# Tuning a minibinder against a DUF4410 domain

The target is a DUF4410 domain-containing protein from Acidobacteriota.

Target sequence: MKRIPYSATLAFLLLSAHAAPARLHAQAAPPPAKKASAIQVLMIQSDEIKMPAEFQISIYENLIQQLEKQGGFQHVYREGDHNADGAADLVVLHSNVRGFKKGSEMARNVTTVSGKTSIDIHCQFTDRDGKSVLERDLNGKVQFFGGNLRATFDFAKKAAKLAHDNFAANSVS

Starting binder: MEEEFEKMSIEELKKEILKLAKEIKSMIFLDWVARSLSNNLGAPVSAKIFLKQNAGDNEILQKILKAYKVLVKKLEEEQ

Computed backbone of the complex, before any changes:
Amino acid sequence: MKRIPYSATLAFLLLSAHAAPARLHAQAAPPPAKKASAIQVLMIQSDEIKMPAEFQISIYENLIQQLEKQGGFQHVYREGDHNADGAADLVVLHSNVRGFKKGSEMARNVTTVSGKTSIDIHCQFTDRDGKSVLERDLNGKVQFFGGNLRATFDFAKKAAKLAHDNFAANSVS
Amino acid sequence: MEEEFEKMSIEELKKEILKLAKEIKSMIFLDWVARSLSNNLGAPVSAKIFLKQNAGDNEILQKILKAYKVLVKKLEEEQ
């Protein structure tokens, strides 16, 4: 067992910057081998994109609901729930809004492309310590029928499926 | 009057939060507040975080945020 001190690792970070271009060709890391028993969902962040607060509420609540509905996690925790502190295999979902276009419901019913509502969210899954395990850009939209908040449900379904497919240990449960 | 929130019971504080939320005059917000006032610690904490992000300079939302901070503290003390 070894004795290499932690500080020796810092010196080599500068050298790896030159090797970084090669990582662009193999950017897709393989999925984690180990599944998570619990997921904690942090509040939706929209600091860079102006979005009505009702959309933020809808995204968060639909995401929790879809994660619970699709199953595969023993526990779905909200941000700030201290019960997550005891979870052995926790994944944490960070959601950052990167784009928002609110379409007209009237125009959507008359078939114009200007009727589309679209929400682009960057999803980052981390371990308990904040180390990134998976990142994906997801889009939620409503194009033909329904109210604008249906875009948040569309996103929530996709994000919950992503979490389920990559982290849930439900293949045997 | 933040000290007054600390003197309230959990049930009194929930009623006060609902009263304040009605002043915002948004049915979506009011419905969400009503649902978040469960005894499940996660829902009130996530509502507090949402308010911290969105209250800005709104005096009523700031008062609701302060009430949520006290509510979360009391709920944690019961656990």
């Amino acid at each position: 067992m070894k004795r290499i001190p932690y500080s020796a690792t810092l010196a080599f970070l500068l050298l790896s910057a030159h090797a970084a271009p090669a990582r662009l060709h193999a950017q897709a890391a393989p999925p984690p081998a180990k599944k998570a028993s619990a997921i904690q969902v942090l509040m939706i962040q929209s600091d860079e994109i102006k979005m009505p607060a009702e959309f933020q509420i809808s995204i968060y609540e639909n995401l929790i609901q879809q994660l619970e509905k699709q199953g595969g996690f023993q526990h779905v925790y909200r941000e700030g729930d201290h019960n997550a502190d005891g979870a052995a295999d926790l994944v944490v979902l960070h959601s950052n809004v990167r784009g928002f276009k609110k379409g007209s419901e009237m125009a959507r019913n008359v078939t114009t492309v200007s009727g589309k509502t679209s929400i682009d969210i960057h999803c980052q899954f981390t371990d308990r310590d904040g180390k990134s395990v998976l990142e994906r850009d997801l889009n939620g939209k409503v194009q033909f029928f329904g109210g604008n908040l249906r875009a948040t449900f569309d996103f929530a379904k996709k994000a919950a499926k992503l979490a389920h497919d990559n982290f849930a240990a439900n293949s045997v449960s | 009057m933040e000290e007054e929130f600390e003197k309230m019971s959990i049930e009194e504080l929930k009623k006060e939060i609902l009263k304040l939320a009605k002043e915002i005059k948004s049915m979506i917000f009011l419905d969400w507040v009503a649902r978040s006032l469960s005894n499940n610690l996660g829902a009130p904490v996530s509502a507090k975080i949402f308010l911290k992000q969105n209250a800005g300079d709104n005096e009523i939302l700031q008062k609701i945020l302060k009430a949520y901070k006290v509510l979360v503290k009391k709920l944690e003390e019961e656990q």

Every structure and every effect on binding described here is a computed prediction, not a measurement.

## 1. Gln53Lys

Gln53Lys may leave the binder about as potent as the starting design, our first incumbent. The binder's Gln53 hydrogen-bonds to target Gln56, whereas lysine bonds to target Gln45. Elsewhere, binder Arg35 gains a salt bridge to target Glu61, and binder Ile49 loses touch with target Met43. These exchanges seem to cancel, and the swap is not kept.

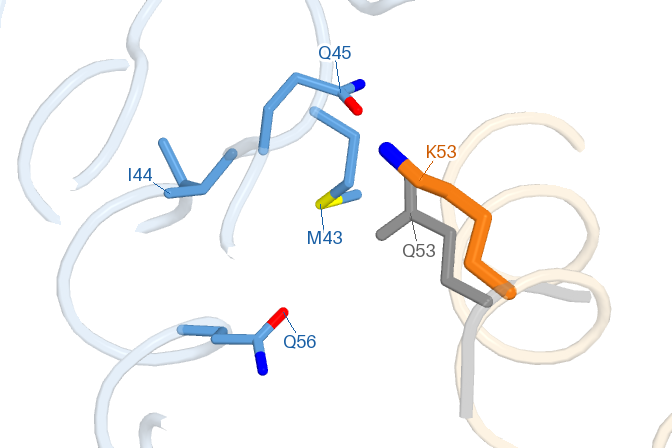
Gln53Lys near target Met43, Ile44, Gln45 and Gln56, with the old side chain gray, the new one orange and target residues blue. The close-ups each come from a single predicted structure, whose polar contacts are dashed; the text goes by what most predictions agree on, which may be fewer bonds.

## 2. Val45His and Phe50Ser

This mutant is a predicted regression from the incumbent. Binder Val45 rests on target Gly80, and binder Phe50 lies across target Ala53, Gln56 and Ile57. The mutant cannot be placed reliably on the target. Trading a large ring for a small polar group plausibly removes hydrophobic contact, but the histidine may share the blame.

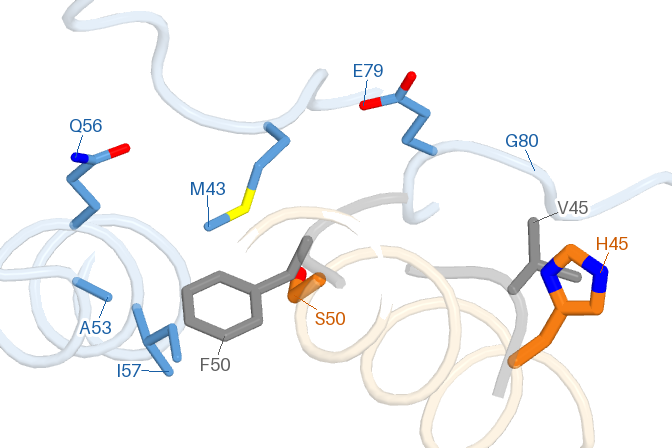
Val45His and Phe50Ser, with target Met43, Ala53, Gln56, Ile57, Glu79 and Gly80.

## 3. Trp32Ile

With Trp32Ile in place, the target is predicted to be engaged worse than by the incumbent. The tryptophan, on the binder's third helix, covers target Ile57 and Glu61 and hydrogen-bonds to the latter. No dependable binding mode emerges with isoleucine. It is hydrophobic too, but probably lacks the reach and flat face to span this stretch of target helix.

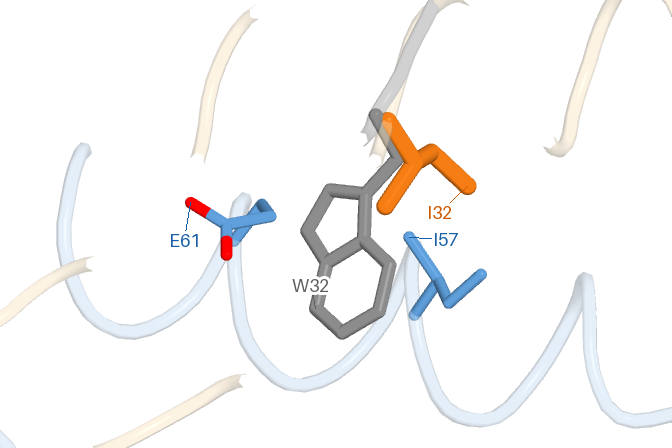
Trp32Ile laid onto the earlier pose, with target Ile57 and Glu61.

## 4. Phe50Leu and Gln53Ser

These swaps may render the binder less potent than the incumbent. Both shorten side chains on the binder's fourth helix, and the mutant's placement is uncertain. Leucine may cover target Ala53, Gln56 and Ile57 less fully than phenylalanine, while serine may fall short of glutamine's hydrogen bond to target Gln56. Their effects cannot be separated.

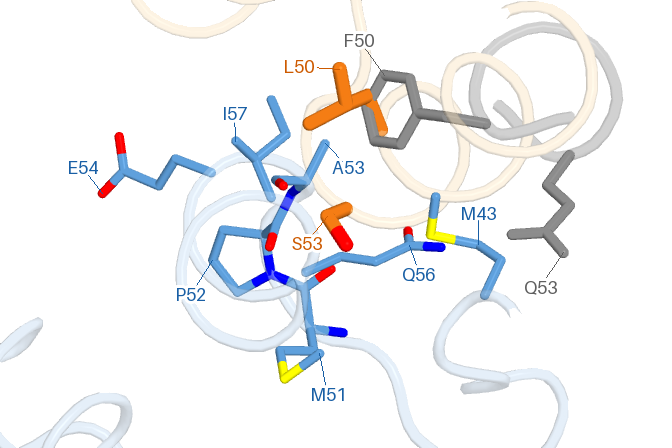
Phe50Leu and Gln53Ser laid onto the earlier pose, with target Met43, Met51, Pro52, Ala53, Glu54, Gln56 and Ile57.

## 5. Val45Tyr

Val45Tyr is a predicted improvement on the incumbent. Like valine, tyrosine sits against target Gly80, while binder Ser46 loses contact with target Arg78. No new partner explains the gain. Glycine leaves the loop's backbone exposed, however, and a flat ring may cover it better than a short, branched side chain. This mutant becomes the incumbent.

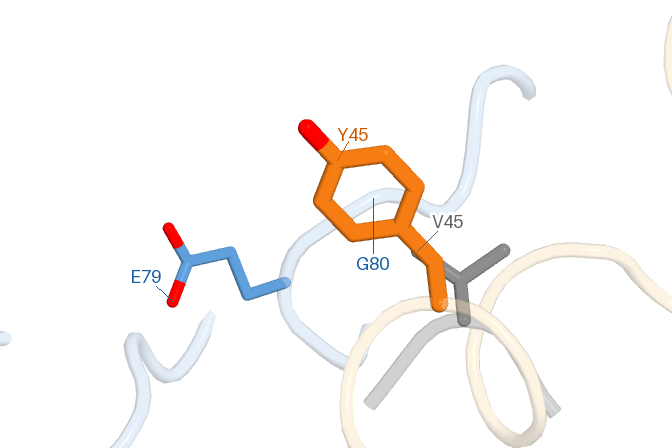
Val45Tyr beside target Glu79 and Gly80.

## 6. Phe50Gly

With Phe50Gly in place, modelled engagement is far worse than the incumbent's. The ring now touches target Met43 as well as Ala53, Gln56 and Ile57, and without it no reliable complex is found. Glycine offers this largely nonpolar patch no side chain and may also loosen the binder's helix. Made alone, this swap is the clearest evidence that Phe50 is an anchor.

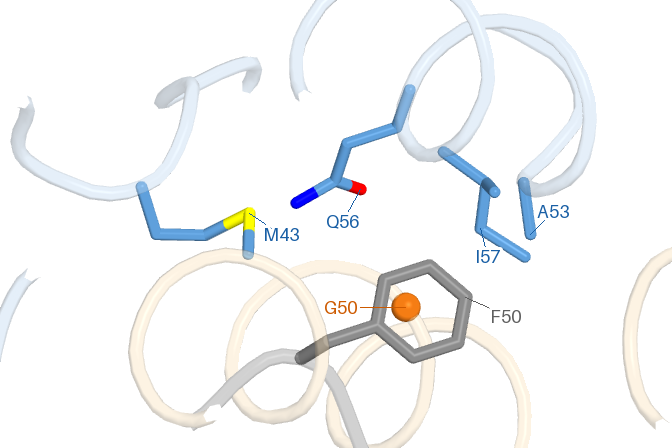
Phe50Gly laid onto the earlier pose, with target Met43, Ala53, Gln56 and Ile57.

## 7. Gly42Arg and Phe50Leu

This pair may render the binder far less potent than the incumbent. Binder Gly42 only grazes the target from Arg78 to Asp81, and Phe50 fills the patch beside target Ile57. The mutant has no trustworthy placement. Arginine could crowd the target's loop and leucine could underfill the patch; either or both may be responsible.

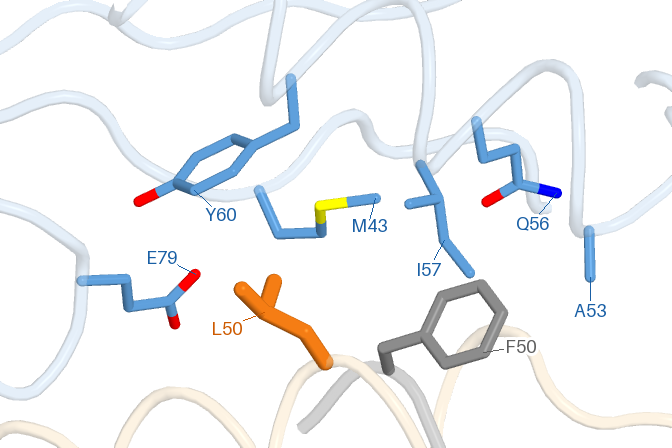
Phe50Leu, with target Met43, Ala53, Gln56, Ile57, Tyr60 and Glu79.

## 8. Gly42Lys

Gly42Lys is a predicted regression from the incumbent. Where glycine skims the target's loop, lysine leans on target Asp81, but without a salt bridge. Binder Ile49 also loses target Met43. Added bulk may nudge the helix out of position, so a nearby opposite charge is no guarantee of a gain.

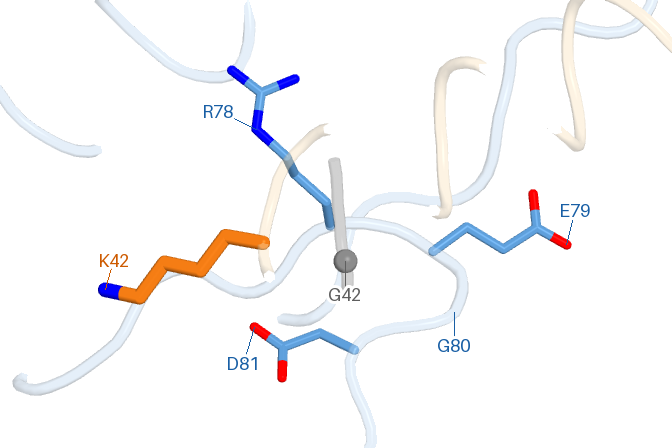
Gly42Lys beside target Arg78, Glu79, Gly80 and Asp81.

## 9. Leu41Met and Ile49Val

With these swaps in place, the target is predicted to be engaged better than by the incumbent. Binder Leu41 touches target His82, whereas methionine has no lasting partner on the target. Valine at binder position 49 keeps isoleucine's contacts with target Met43 and Glu79. The contacts do not explain the gain, and neither swap can claim it alone. Both pass into the new incumbent.

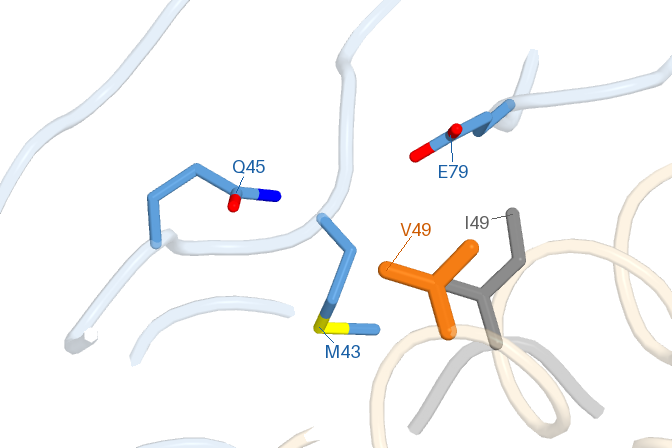
Ile49Val, with target Met43, Gln45 and Glu79.

## 10. Tyr45Lys

Tyr45Lys may render the binder far less potent than the incumbent. Lysine still lies against target Gly80 and even hydrogen-bonds to its backbone, while binder Ser26 gains a hydrogen bond to target Glu54. These bonds apparently cannot replace the ring's broad surface. Stripping water from a charged group at the interface may add to the cost.

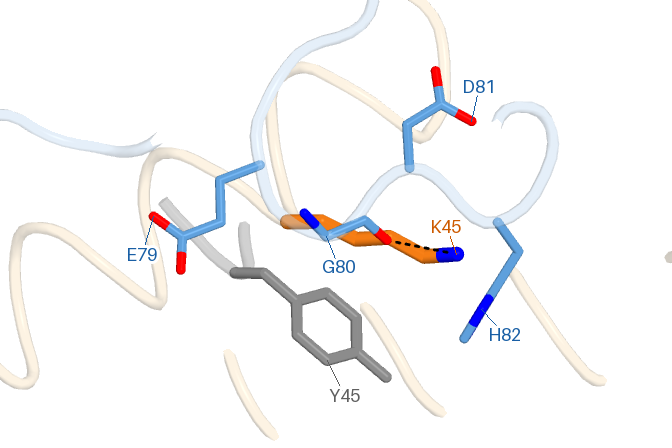
Tyr45Lys beside target Glu79, Gly80, Asp81 and His82.

## 11. Ser46Asp and Phe50Leu

This mutant is predicted to be a large regression from the incumbent. Binder Ser46 nestles against target Tyr60, one helical turn from Phe50, and the mutant finds no convincing position on the target. Aspartate may be poorly tolerated beside that aromatic ring. Leucine at position 50 again accompanies a loss, though it has not been tested alone.

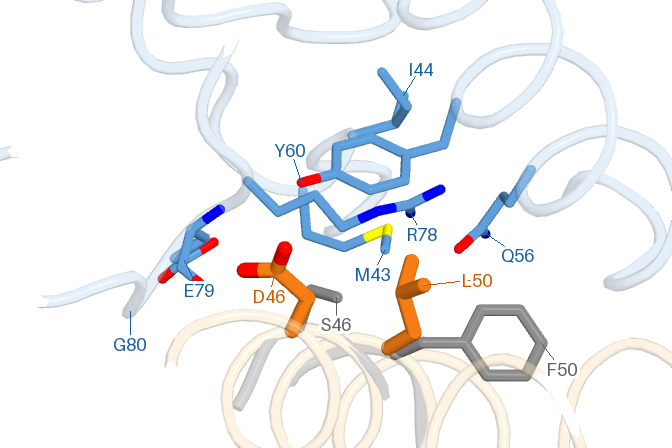
Ser46Asp and Phe50Leu laid onto the earlier pose, with target Met43, Ile44, Gln56, Tyr60, Arg78, Glu79 and Gly80.

## 12. Asn39Trp and Gly42Thr

With these swaps in place, predicted engagement is far worse than the incumbent's. Binder position 39, in a loop, makes no consistent target contact as either asparagine or tryptophan. Threonine at position 42 presses on target Asp81, which glycine only brushes. As with lysine, a side chain here may crowd the interface, although the tryptophan could also disturb the binder's loop.

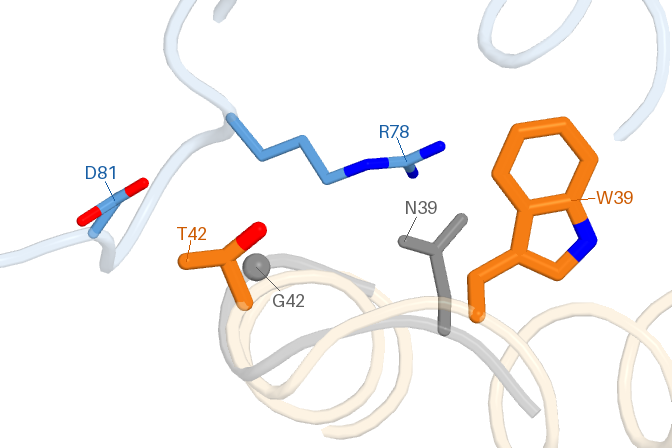
Asn39Trp and Gly42Thr, with the old binder laid onto the new pose and target Arg78 and Asp81 drawn.

## 13. Trp32Tyr and Val49Ile

These swaps may render the binder more potent than the incumbent. Tyrosine keeps tryptophan's contacts with target Ile57 and Glu61 but drops the hydrogen bond, and binder Arg35 forms a salt bridge to Glu61. The restored Ile49 touches target Met43 and Glu79, as valine did. Perhaps the smaller ring gives the arginine access, though neither swap is isolated. Set beside Trp32Ile, this suggests that an aromatic face matters more than the hydrogen bond. Both swaps enter the incumbent.

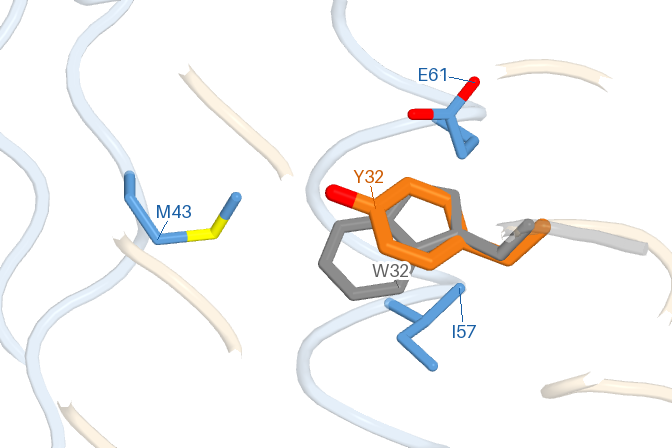
Trp32Tyr, with target Met43, Ile57 and Glu61.

## 14. Arg35Glu

Arg35Glu is a predicted regression from the incumbent. The salt bridge to target Glu61 disappears, and the new glutamate makes no persistent target contact. Binder Ala43 now meets target Arg78, and binder Gln53 meets target Met43, but these additions do not compensate. Turning attraction into repulsion is the likely cause.

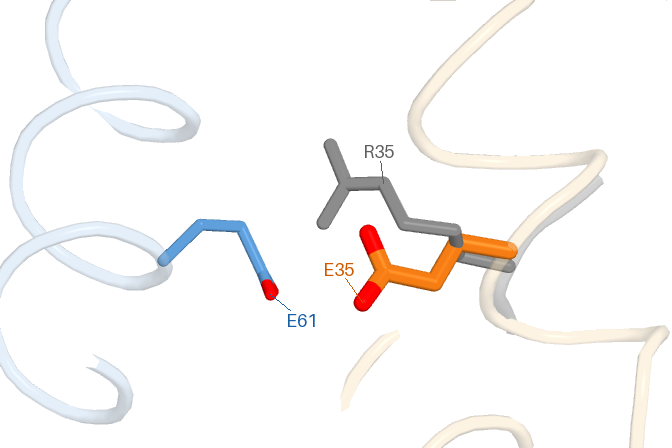
Arg35Glu opposite target Glu61.

## 15. Asn40Arg and Tyr45Met

With this pair in place, the target is expected to be engaged about as well as by the incumbent. The binder's loop residue Asn40 just reaches target Asp81, while arginine finds no stable partner. Methionine at position 45 covers target Gly80 and extends to His82, and binder Ile28 picks up target Leu149. A long, uncharged side chain can apparently stand in for the ring, at least alongside Arg40. The incumbent stays.

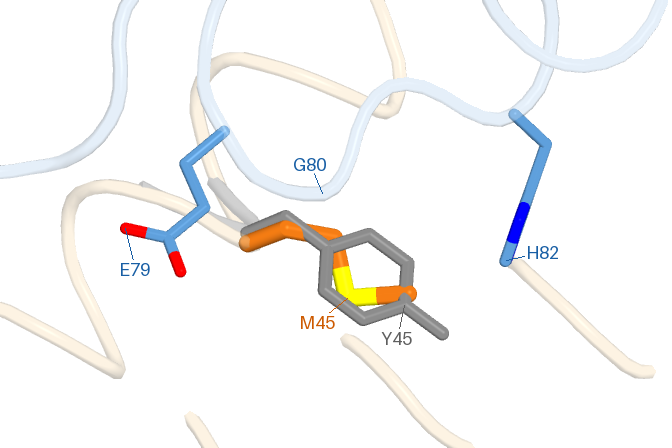
Tyr45Met beside target Glu79, Gly80 and His82.

## 16. Glu76Tyr

Glu76Tyr may render the binder more potent than the incumbent. The glutamate, on the binder's fifth helix, hydrogen-bonds to target His82 in the starting design but hardly reaches it in the incumbent. Tyrosine settles against that histidine, while binder Ile49 loses target Glu79. Contact between rings probably outweighs the marginal polar one. The swap is kept.

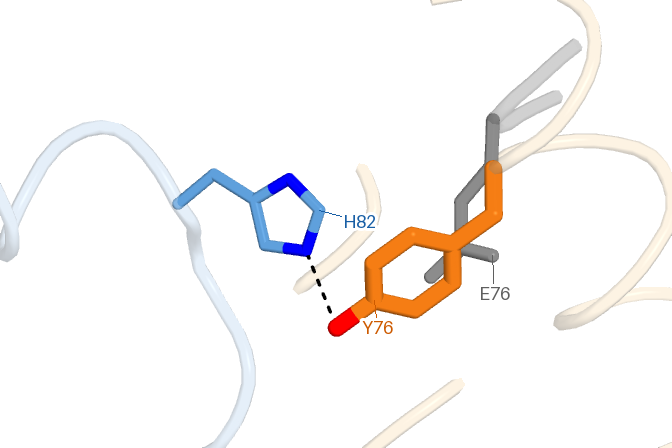
Glu76Tyr beside target His82.

## The resulting design

The last mutant is the best overall, with a confidently modelled interface and far better predicted binding than the starting design. It carries Trp32Tyr, Leu41Met, Val45Tyr and Glu76Tyr.

Final binder: MEEEFEKMSIEELKKEILKLAKEIKSMIFLDYVARSLSNNMGAPYSAKIFLKQNAGDNEILQKILKAYKVLVKKLYEEQ

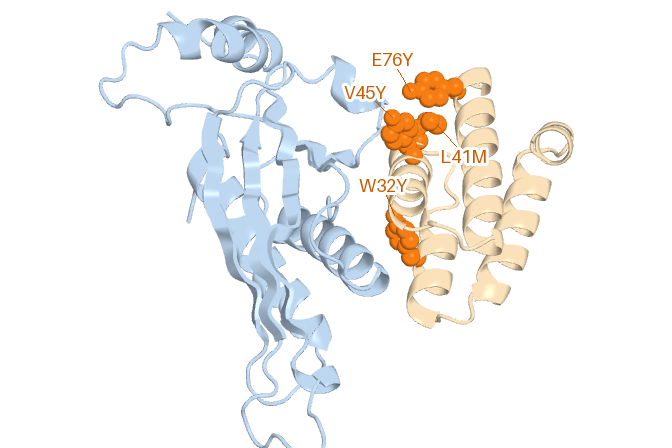
The final complex, with the target pale blue, the binder pale orange and side chains that differ from the start as orange spheres.

## What this target wants

The predictions favor aromatic binder residues on two neighboring surfaces. On the helical surface, Phe50 covers target Met43, Ala53, Gln56 and Ile57, and Tyr32 covers target Ile57 and Glu61. On the adjoining loop and short helix, Tyr45 lies over target Glu79 and Gly80, and Tyr76 meets target His82. Methionine may also serve at binder position 45.

Around these rings, the predictions favor a positive charge at binder position 35, facing target Glu61. The final model also places branched nonpolar side chains at binder positions 28, against target Glu54 and Ile57, and 49, against target Met43. The binder's small Ser46 sits by target Tyr60, and its Gln53 and Asn54 hydrogen-bond to target Gln56.

In the binder, the predictions argue against shrinking Phe50, removing the ring at position 32, and placing lysine at 45 or glutamate at 35. They also favor keeping Gly42, since every mutant with a side chain there fares worse, although only lysine is tested alone.